Nanobody mutations at an interface with RecR

The target was the DNA repair protein RecR from Mycoplasma mycoides subsp. mycoides.

Target sequence: MIKMLETTFDEIIESIRTNQGLTKKTSERLLVDLLINKDKLNQFIDQLNKTKQLISTCKICGYLSENDKCLVCSLENRNQNIICIVSTILDAKNIENANKYKGVYHILNGEINLNKTLHLIS

Starting nanobody, numbered sequentially along the chain: QVQLVESGGGSVQAGGSLRLSCAASGSISSNYIVGWFRQAPGKEREGVAALYTGSGSTYYADSVKGRFTVSLDNAKNTVYLQMNSLKPEDTALYYCAALRVASGGTVVNRNDIYWGQGTQVTVSA

Co-folded model of the target and the binder:
Amino acid sequence: MIKMLETTFDEIIESIRTNQGLTKKTSERLLVDLLINKDKLNQFIDQLNKTKQLISTCKICGYLSENDKCLVCSLENRNQNIICIVSTILDAKNIENANKYKGVYHILNGEINLNKTLHLIS
Amino acid sequence: QVQLVESGGGSVQAGGSLRLSCAASGSISSNYIVGWFRQAPGKEREGVAALYTGSGSTYYADSVKGRFTVSLDNAKNTVYLQMNSLKPEDTALYYCAALRVASGGTVVNRNDIYWGQGTQVTVSA
Repeated sequence: MIKMLETTFDEIIESIRTNQGLTKKTSERLLVDLLINKDKLNQFIDQLNKTKQLISTCKICGYLSENDKCLVCSLENRNQNIICIVSTILDAKNIENANKYKGVYHILNGEINLNKTLHLIS
Repeated sequence: QVQLVESGGGSVQAGGSLRLSCAASGSISSNYIVGWFRQAPGKEREGVAALYTGSGSTYYADSVKGRFTVSLDNAKNTVYLQMNSLKPEDTALYYCAALRVASGGTVVNRNDIYWGQGTQVTVSA
């Protein structure tokens, strides 16, 4: 019987699996790949730092944005009276990628923002 | 689509209480945001209180916090707004609306929201 290593690596794997929703197998493959190539690890850290520094949520709708106002909210041809309420940014991204939706979004980002919801429909 | 009917309005003196009802035509037991709104003469409609039926989370406007309570009766598909310590400033036509929070998104057109007739609340000094 081979005993698994009970170390920082195992703790990190459990954190990724639990908090990011990846499988144990995918989490292990990701970390091992990054650890055997220091340049890949540093690039991944840099990419995460860029995300932290440059990408946020739109103050109007909660979509991905590099500014206070996302690209969707900046489009003048969007019907401001039609609002698509979605739970996550990825749901909105999927709808946007189909390139058929002509309204704006209200993204809850995993939390129910009842104040903003009432404001939008009042 | 769920239809909503407001009732329970009336006239009371300041300091009094009223309970408004928002009766739904179908189940609102899990994935709905139900909001209470009011509109006084010459003013814009404003959100007053809300309930998310999934988690039981609530919201209250600062002007009513501590005096109003929103609740759900699942068996009757009815959301209540208990209004205590009423003030003349609470005089308004009260409305409810519900939005389903679907995982794939819920599309709402503001111009198509049916506000109905509402239920009048009048609070005299």

All structures and outcomes described here were predicted, not measured.

The first mutant combined G104->P and V108->I in the nanobody's CDR3 loop. G104 had grazed target I95, and V108 had shared a backbone hydrogen bond with target I83. Computed binding went up, and the mutant became the incumbent, the design on which further mutations were made. I108 kept the bond and also packed against I83, while P104 grazed target D91. Extra nonpolar contact or a stiffer loop could have contributed.

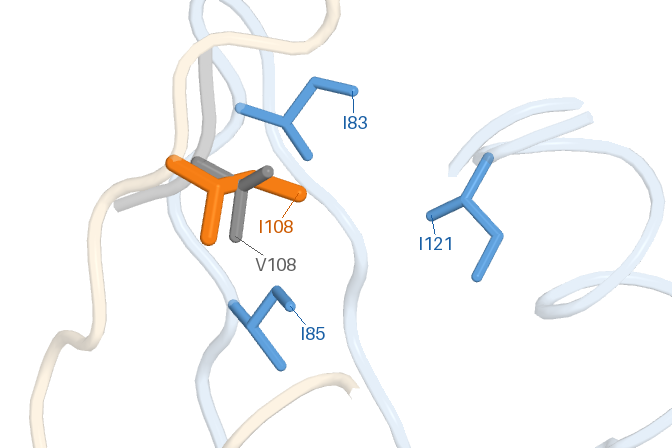
V108->I beside target I83, I85 and I121, with the old side chain gray, the new one orange and target residues blue. The close-ups each come from a single predicted structure, whose polar contacts are dashed; only those that persist from model to model count as bonds in the text.

Next came A102->P, at a CDR3 alanine that had only brushed target I85. The predicted gain was large, and this mutant became the incumbent. P102 lay against target I85 and L120, and nanobody L99 gained contacts with target L120 and I121. Proline probably covered this hydrophobic patch while restricting the loop to a suitable shape.

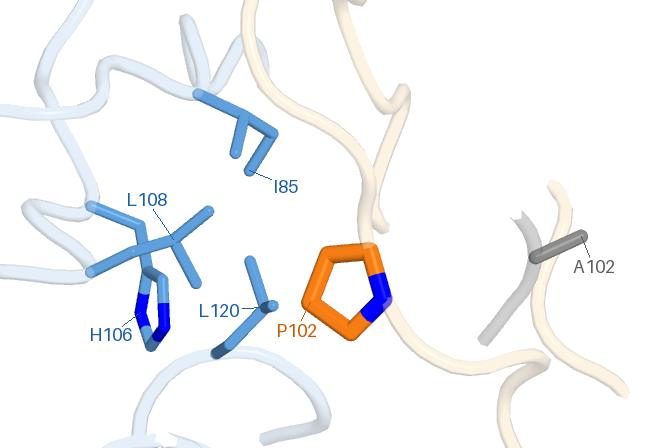
A102->P near target I85, H106, L108 and L120, with the old binder overlaid on the new pose.

G35->A in CDR1 was paired with Y59->A in CDR2. G35 had grazed target L118, while Y59 had covered target L114, N115 and L118 and hydrogen-bonded to N115. Computed binding went down sharply. A59 packed only against target I112, and nanobody I33 lost its packing. Removing the aromatic ring was a likely cause, although A35, grazing target T117 and I121, may have contributed.

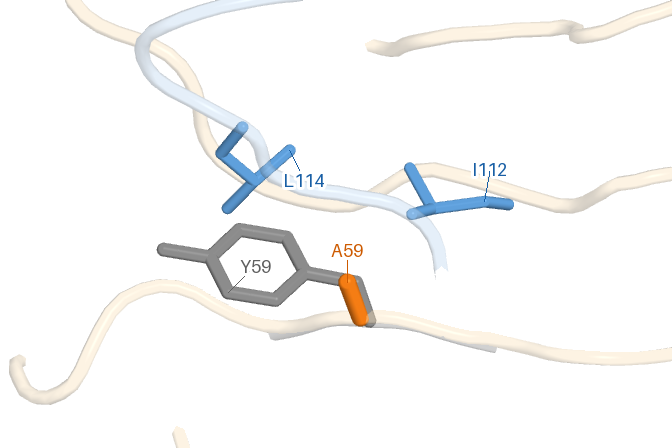
Y59->A near target I112 and L114, with the old binder overlaid on the new pose.

T58->N altered a CDR2 residue in marginal contact with target L114. Predicted binding was essentially unchanged, so the incumbent stayed. Asparagine touched L114 just as lightly, suggesting that neither side chain contributed much.

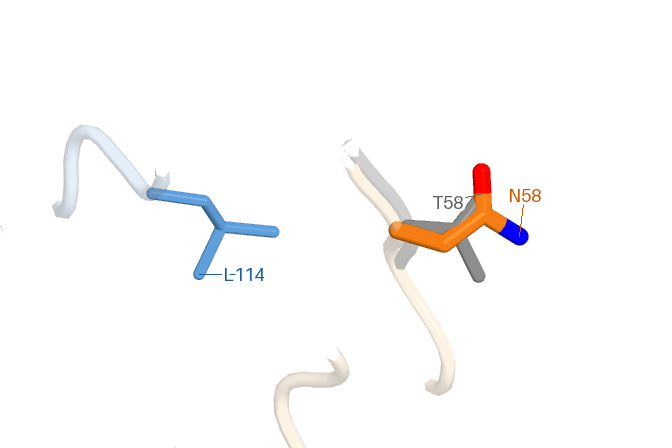
T58->N beside target L114.

I33->P replaced a CDR1 side chain that had rested on target I112, L114 and T117. The mutant was predicted to bind far worse. It could not be placed reliably, leaving its contacts unknown. Proline has less reach than isoleucine and no backbone NH, so it may have disturbed both packing and local structure.

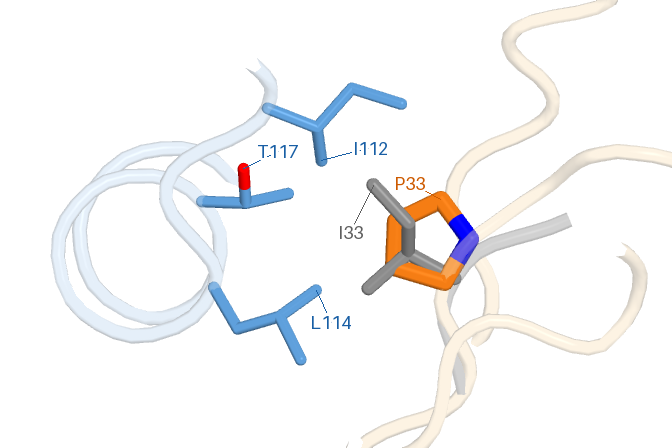
I33->P overlaid on the incumbent's pose, near target I112, L114 and T117.

L99->N and N109->L came together in CDR3. L99 had contacted target L120 and I121, and N109 target I82. A large predicted loss followed. N99 retained only I121, L109 still met I82, and nanobody R110 lost its packing with target I121 and S122. A polar amide plausibly suited the hydrophobic patch poorly, but neither mutation was tested alone.

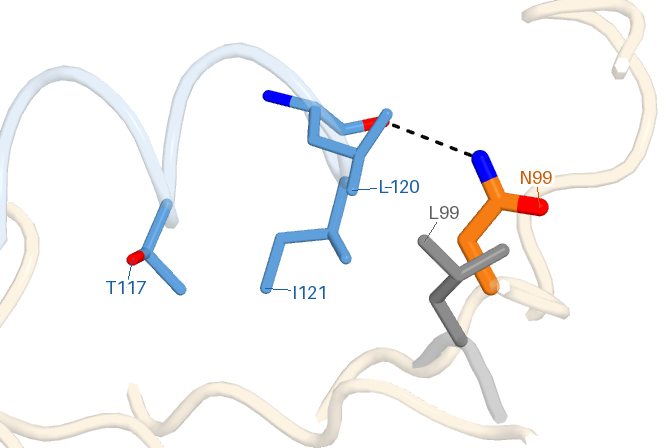
L99->N beside target T117, L120 and I121.

Another mutant carried A50->K in CDR2 and I113->M in CDR3. A50 had sat against target L114 and L118, and I113 against target I121. The pair was expected to hurt binding greatly, and no dependable pose emerged. A long, charged lysine would probably fit badly against two leucines, though methionine could have shared the blame.

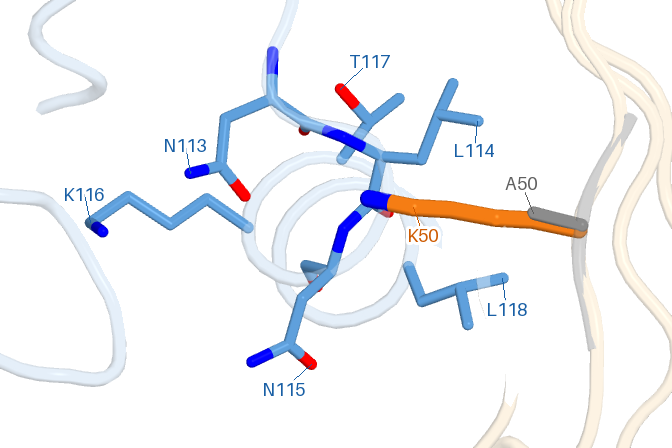
A50->K overlaid on the incumbent's pose, near target residues N113 through L118.

A97->Q and I113->V both faced target I121, which A97 had grazed and I113 had packed against. Computed binding fell steeply. Both new residues met I121, but nanobody L99, V101 and P102 lost contact with target L120, I112 and I85, respectively. Redistributing bulk at the base of CDR3 may have displaced the loop.

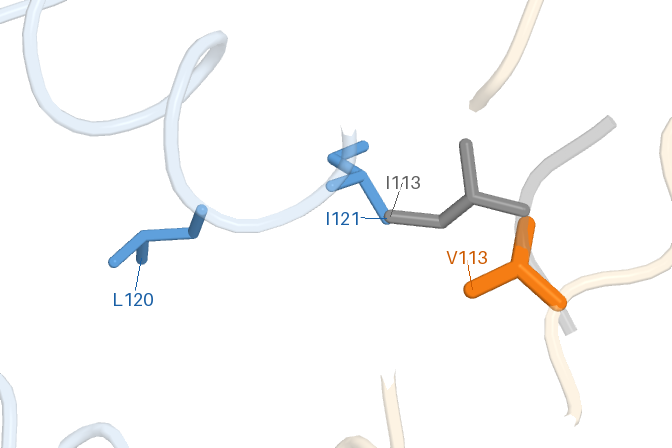
I113->V beside target L120 and I121.

P104->G restored the original glycine where the incumbent's proline lay against target S87 and L108. This was predicted to diminish binding. G104 only skimmed target I85 and S87, and nanobody L99 and P102 lost packing, although S103 gained a hydrogen bond to target S87. The reversal isolated a contribution from P104, probably through both contact and loop rigidity.

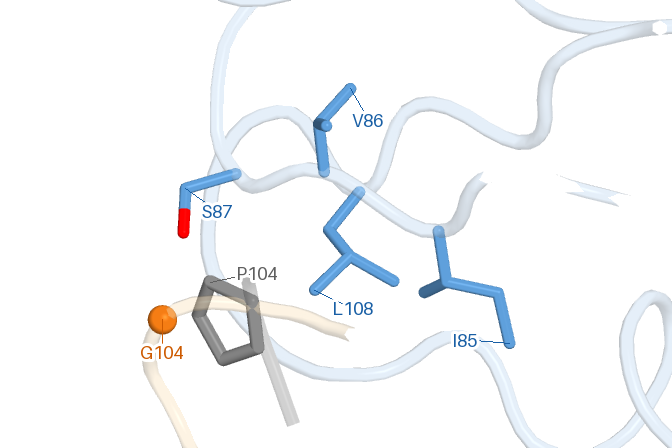
P104->G beside target I85, V86, S87 and L108.

Y59->N was combined with G105->K. Y59 had covered the target helix at L114, N115 and L118, while G105 had formed a backbone hydrogen bond with target I85. The mutant was predicted to bind much worse. N59 reached only L114, and K105 met target C84 without the backbone bond. Either the smaller helix contact or the disturbed strand pairing could have been responsible.

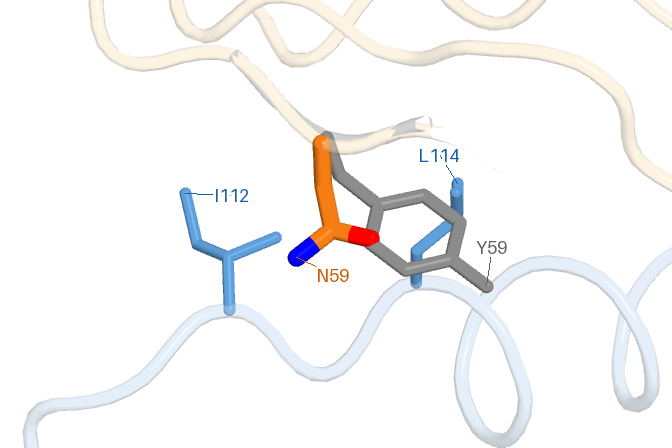
Y59->N near target I112 and L114, with the old binder overlaid on the new pose.

R110->E reversed a charge in CDR3. Arginine had hydrogen-bonded to the target backbone at Q80, N81, H119 and L120, and packed against target N81, I83, I121 and S122. Computed binding went far down. The pose shifted, with glutamate touching target I82 and bonding to the backbone of target I83. Arginine's length and hydrogen-bond donors apparently bridged two target segments in a way a carboxylate could not.

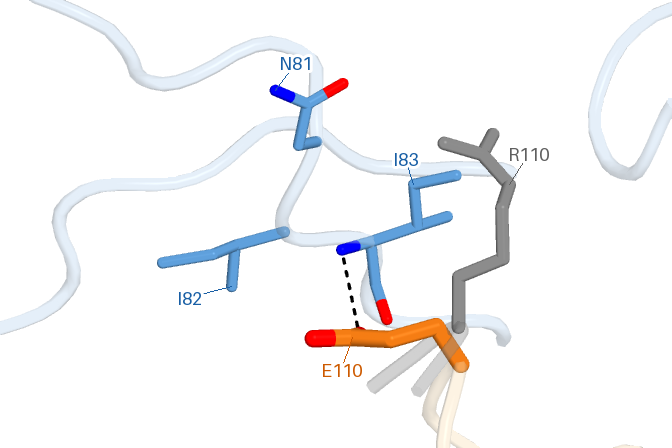
R110->E near target N81, I82 and I83, with the old binder overlaid on the new pose.

Y59->D and P104->I replaced the tyrosine on the target helix and the proline against target S87 and L108. The predicted loss was large. D59 contacted target I112, N113 and L114 and bonded to the L114 backbone, while I104 made only glancing contacts. The new hydrogen bond seemingly could not make up for losing both rings.

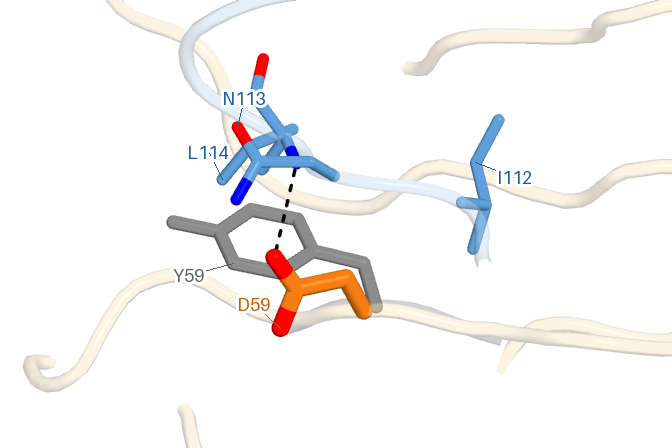
Y59->D near target I112, N113 and L114, with the old binder overlaid on the new pose.

A50->V and P104->M enlarged the alanine against target L114 and L118 and the proline against target S87 and L108. Together they were expected to hurt binding severely. V50 met target L114 and T117, and nanobody Y59 lost its bond to target N115. M104 kept proline's contacts and added target V86. Crowding at the helix and a looser CDR3 were both plausible causes.

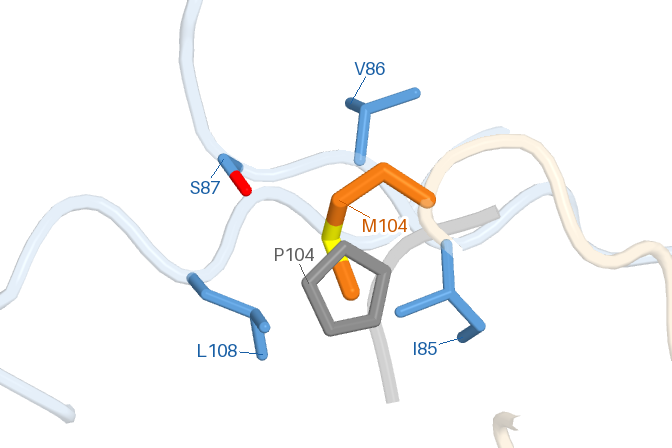
P104->M beside target I85, V86, S87 and L108.

Y52->V in CDR2 accompanied T106->Y in CDR3. Y52 had leaned on target I112, and T106 had paired its backbone with target I85. Computed binding went down. V52 touched target L114 instead, and Y106 kept the backbone bond without adding packing. Nanobody V101 also left target I112, so uncovering that residue may have mattered, as may packing lost by nanobody L99 and P102.

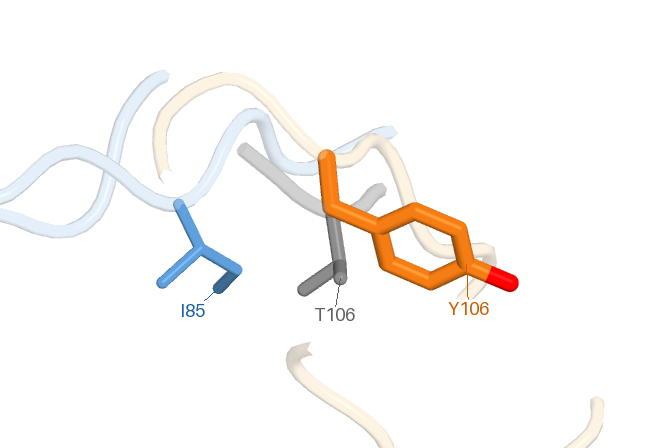
T106->Y beside target I85.

A50->W put an indole where a methyl group had met target L114 and L118. This was predicted to diminish binding greatly. W50 retained only L118, and nanobody Y59 lost both its bond to target N115 and its contact with L118. The bulky ring probably pushed the tyrosine out of position.

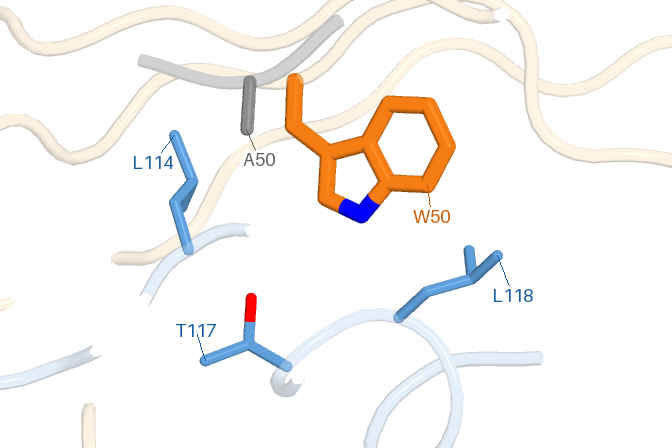
A50->W beside target L114, T117 and L118.

P102->S and N109->A changed the proline against target I85 and L120 and the asparagine against target I82. The result was a large predicted loss. S102 merely brushed target S87, and A109 target N81 and I82. This agreed with the earlier evidence for proline at 102, although shortening residue 109 may also have carried a cost.

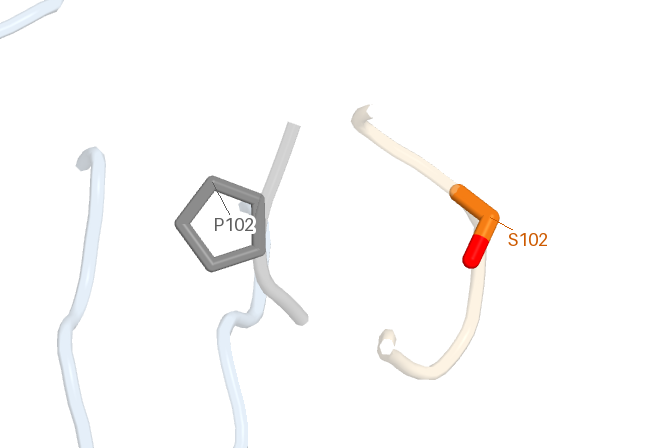
P102->S, with the old binder overlaid on the new pose and no target residue near enough to draw.

A50->V was then tried alone, at the alanine facing target L114 and L118. The mutant was predicted to bind worse. Valine kept both contacts, but nanobody I33, P102 and R110 lost packing with target L114, L120 and I121, respectively. Even modest extra bulk here seemed to unseat other parts of the interface.

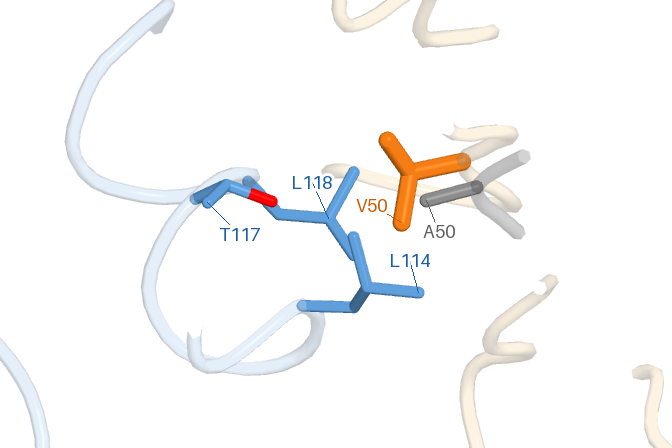
A50->V beside target L114, T117 and L118.

V101->S replaced a CDR3 valine resting on target I112. Computed binding stayed about level, and the incumbent was retained. Serine hardly reached I112, but nanobody P102 now packed against it, perhaps compensating.

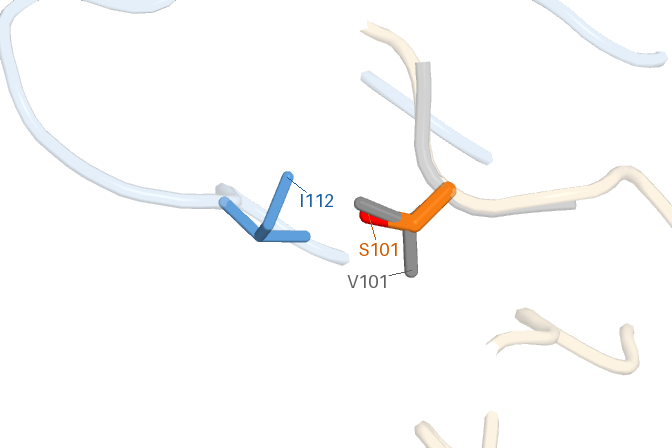
V101->S beside target I112.

The best design overall was the second mutant, carrying A102->P, G104->P and V108->I. It was predicted to bind far better than the starting nanobody, with moderate confidence in the modelled interface.

Final sequence: QVQLVESGGGSVQAGGSLRLSCAASGSISSNYIVGWFRQAPGKEREGVAALYTGSGSTYYADSVKGRFTVSLDNAKNTVYLQMNSLKPEDTALYYCAALRVPSPGTVINRNDIYWGQGTQVTVSA

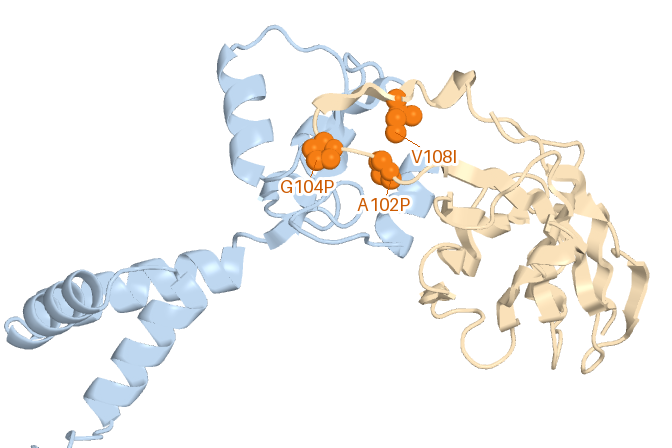
The final complex, with the target pale blue, the nanobody pale orange and the mutated side chains as orange spheres.

The predictions favored a binder that paired its CDR3 backbone with the target strand at I83 and I85 while covering the hydrophobic face of the target helix from L114 to I121. In CDR3, they favored prolines at 102 and 104 and arginine at 110, with its reach to the target backbone. Against the helix, they favored a small alanine at nanobody position 50 and isoleucine over proline at 33. Paired mutations supported, less directly, tyrosines at 52 and 59, glycine at 105 and aliphatic residues at 99, 108 and 113. Positions 58 and 101 each tolerated a small polar replacement. The changes to avoid, by these predictions, were added bulk at 50, a negative charge at 110, proline at 33, and removal of the ring at 59 or of either CDR3 proline.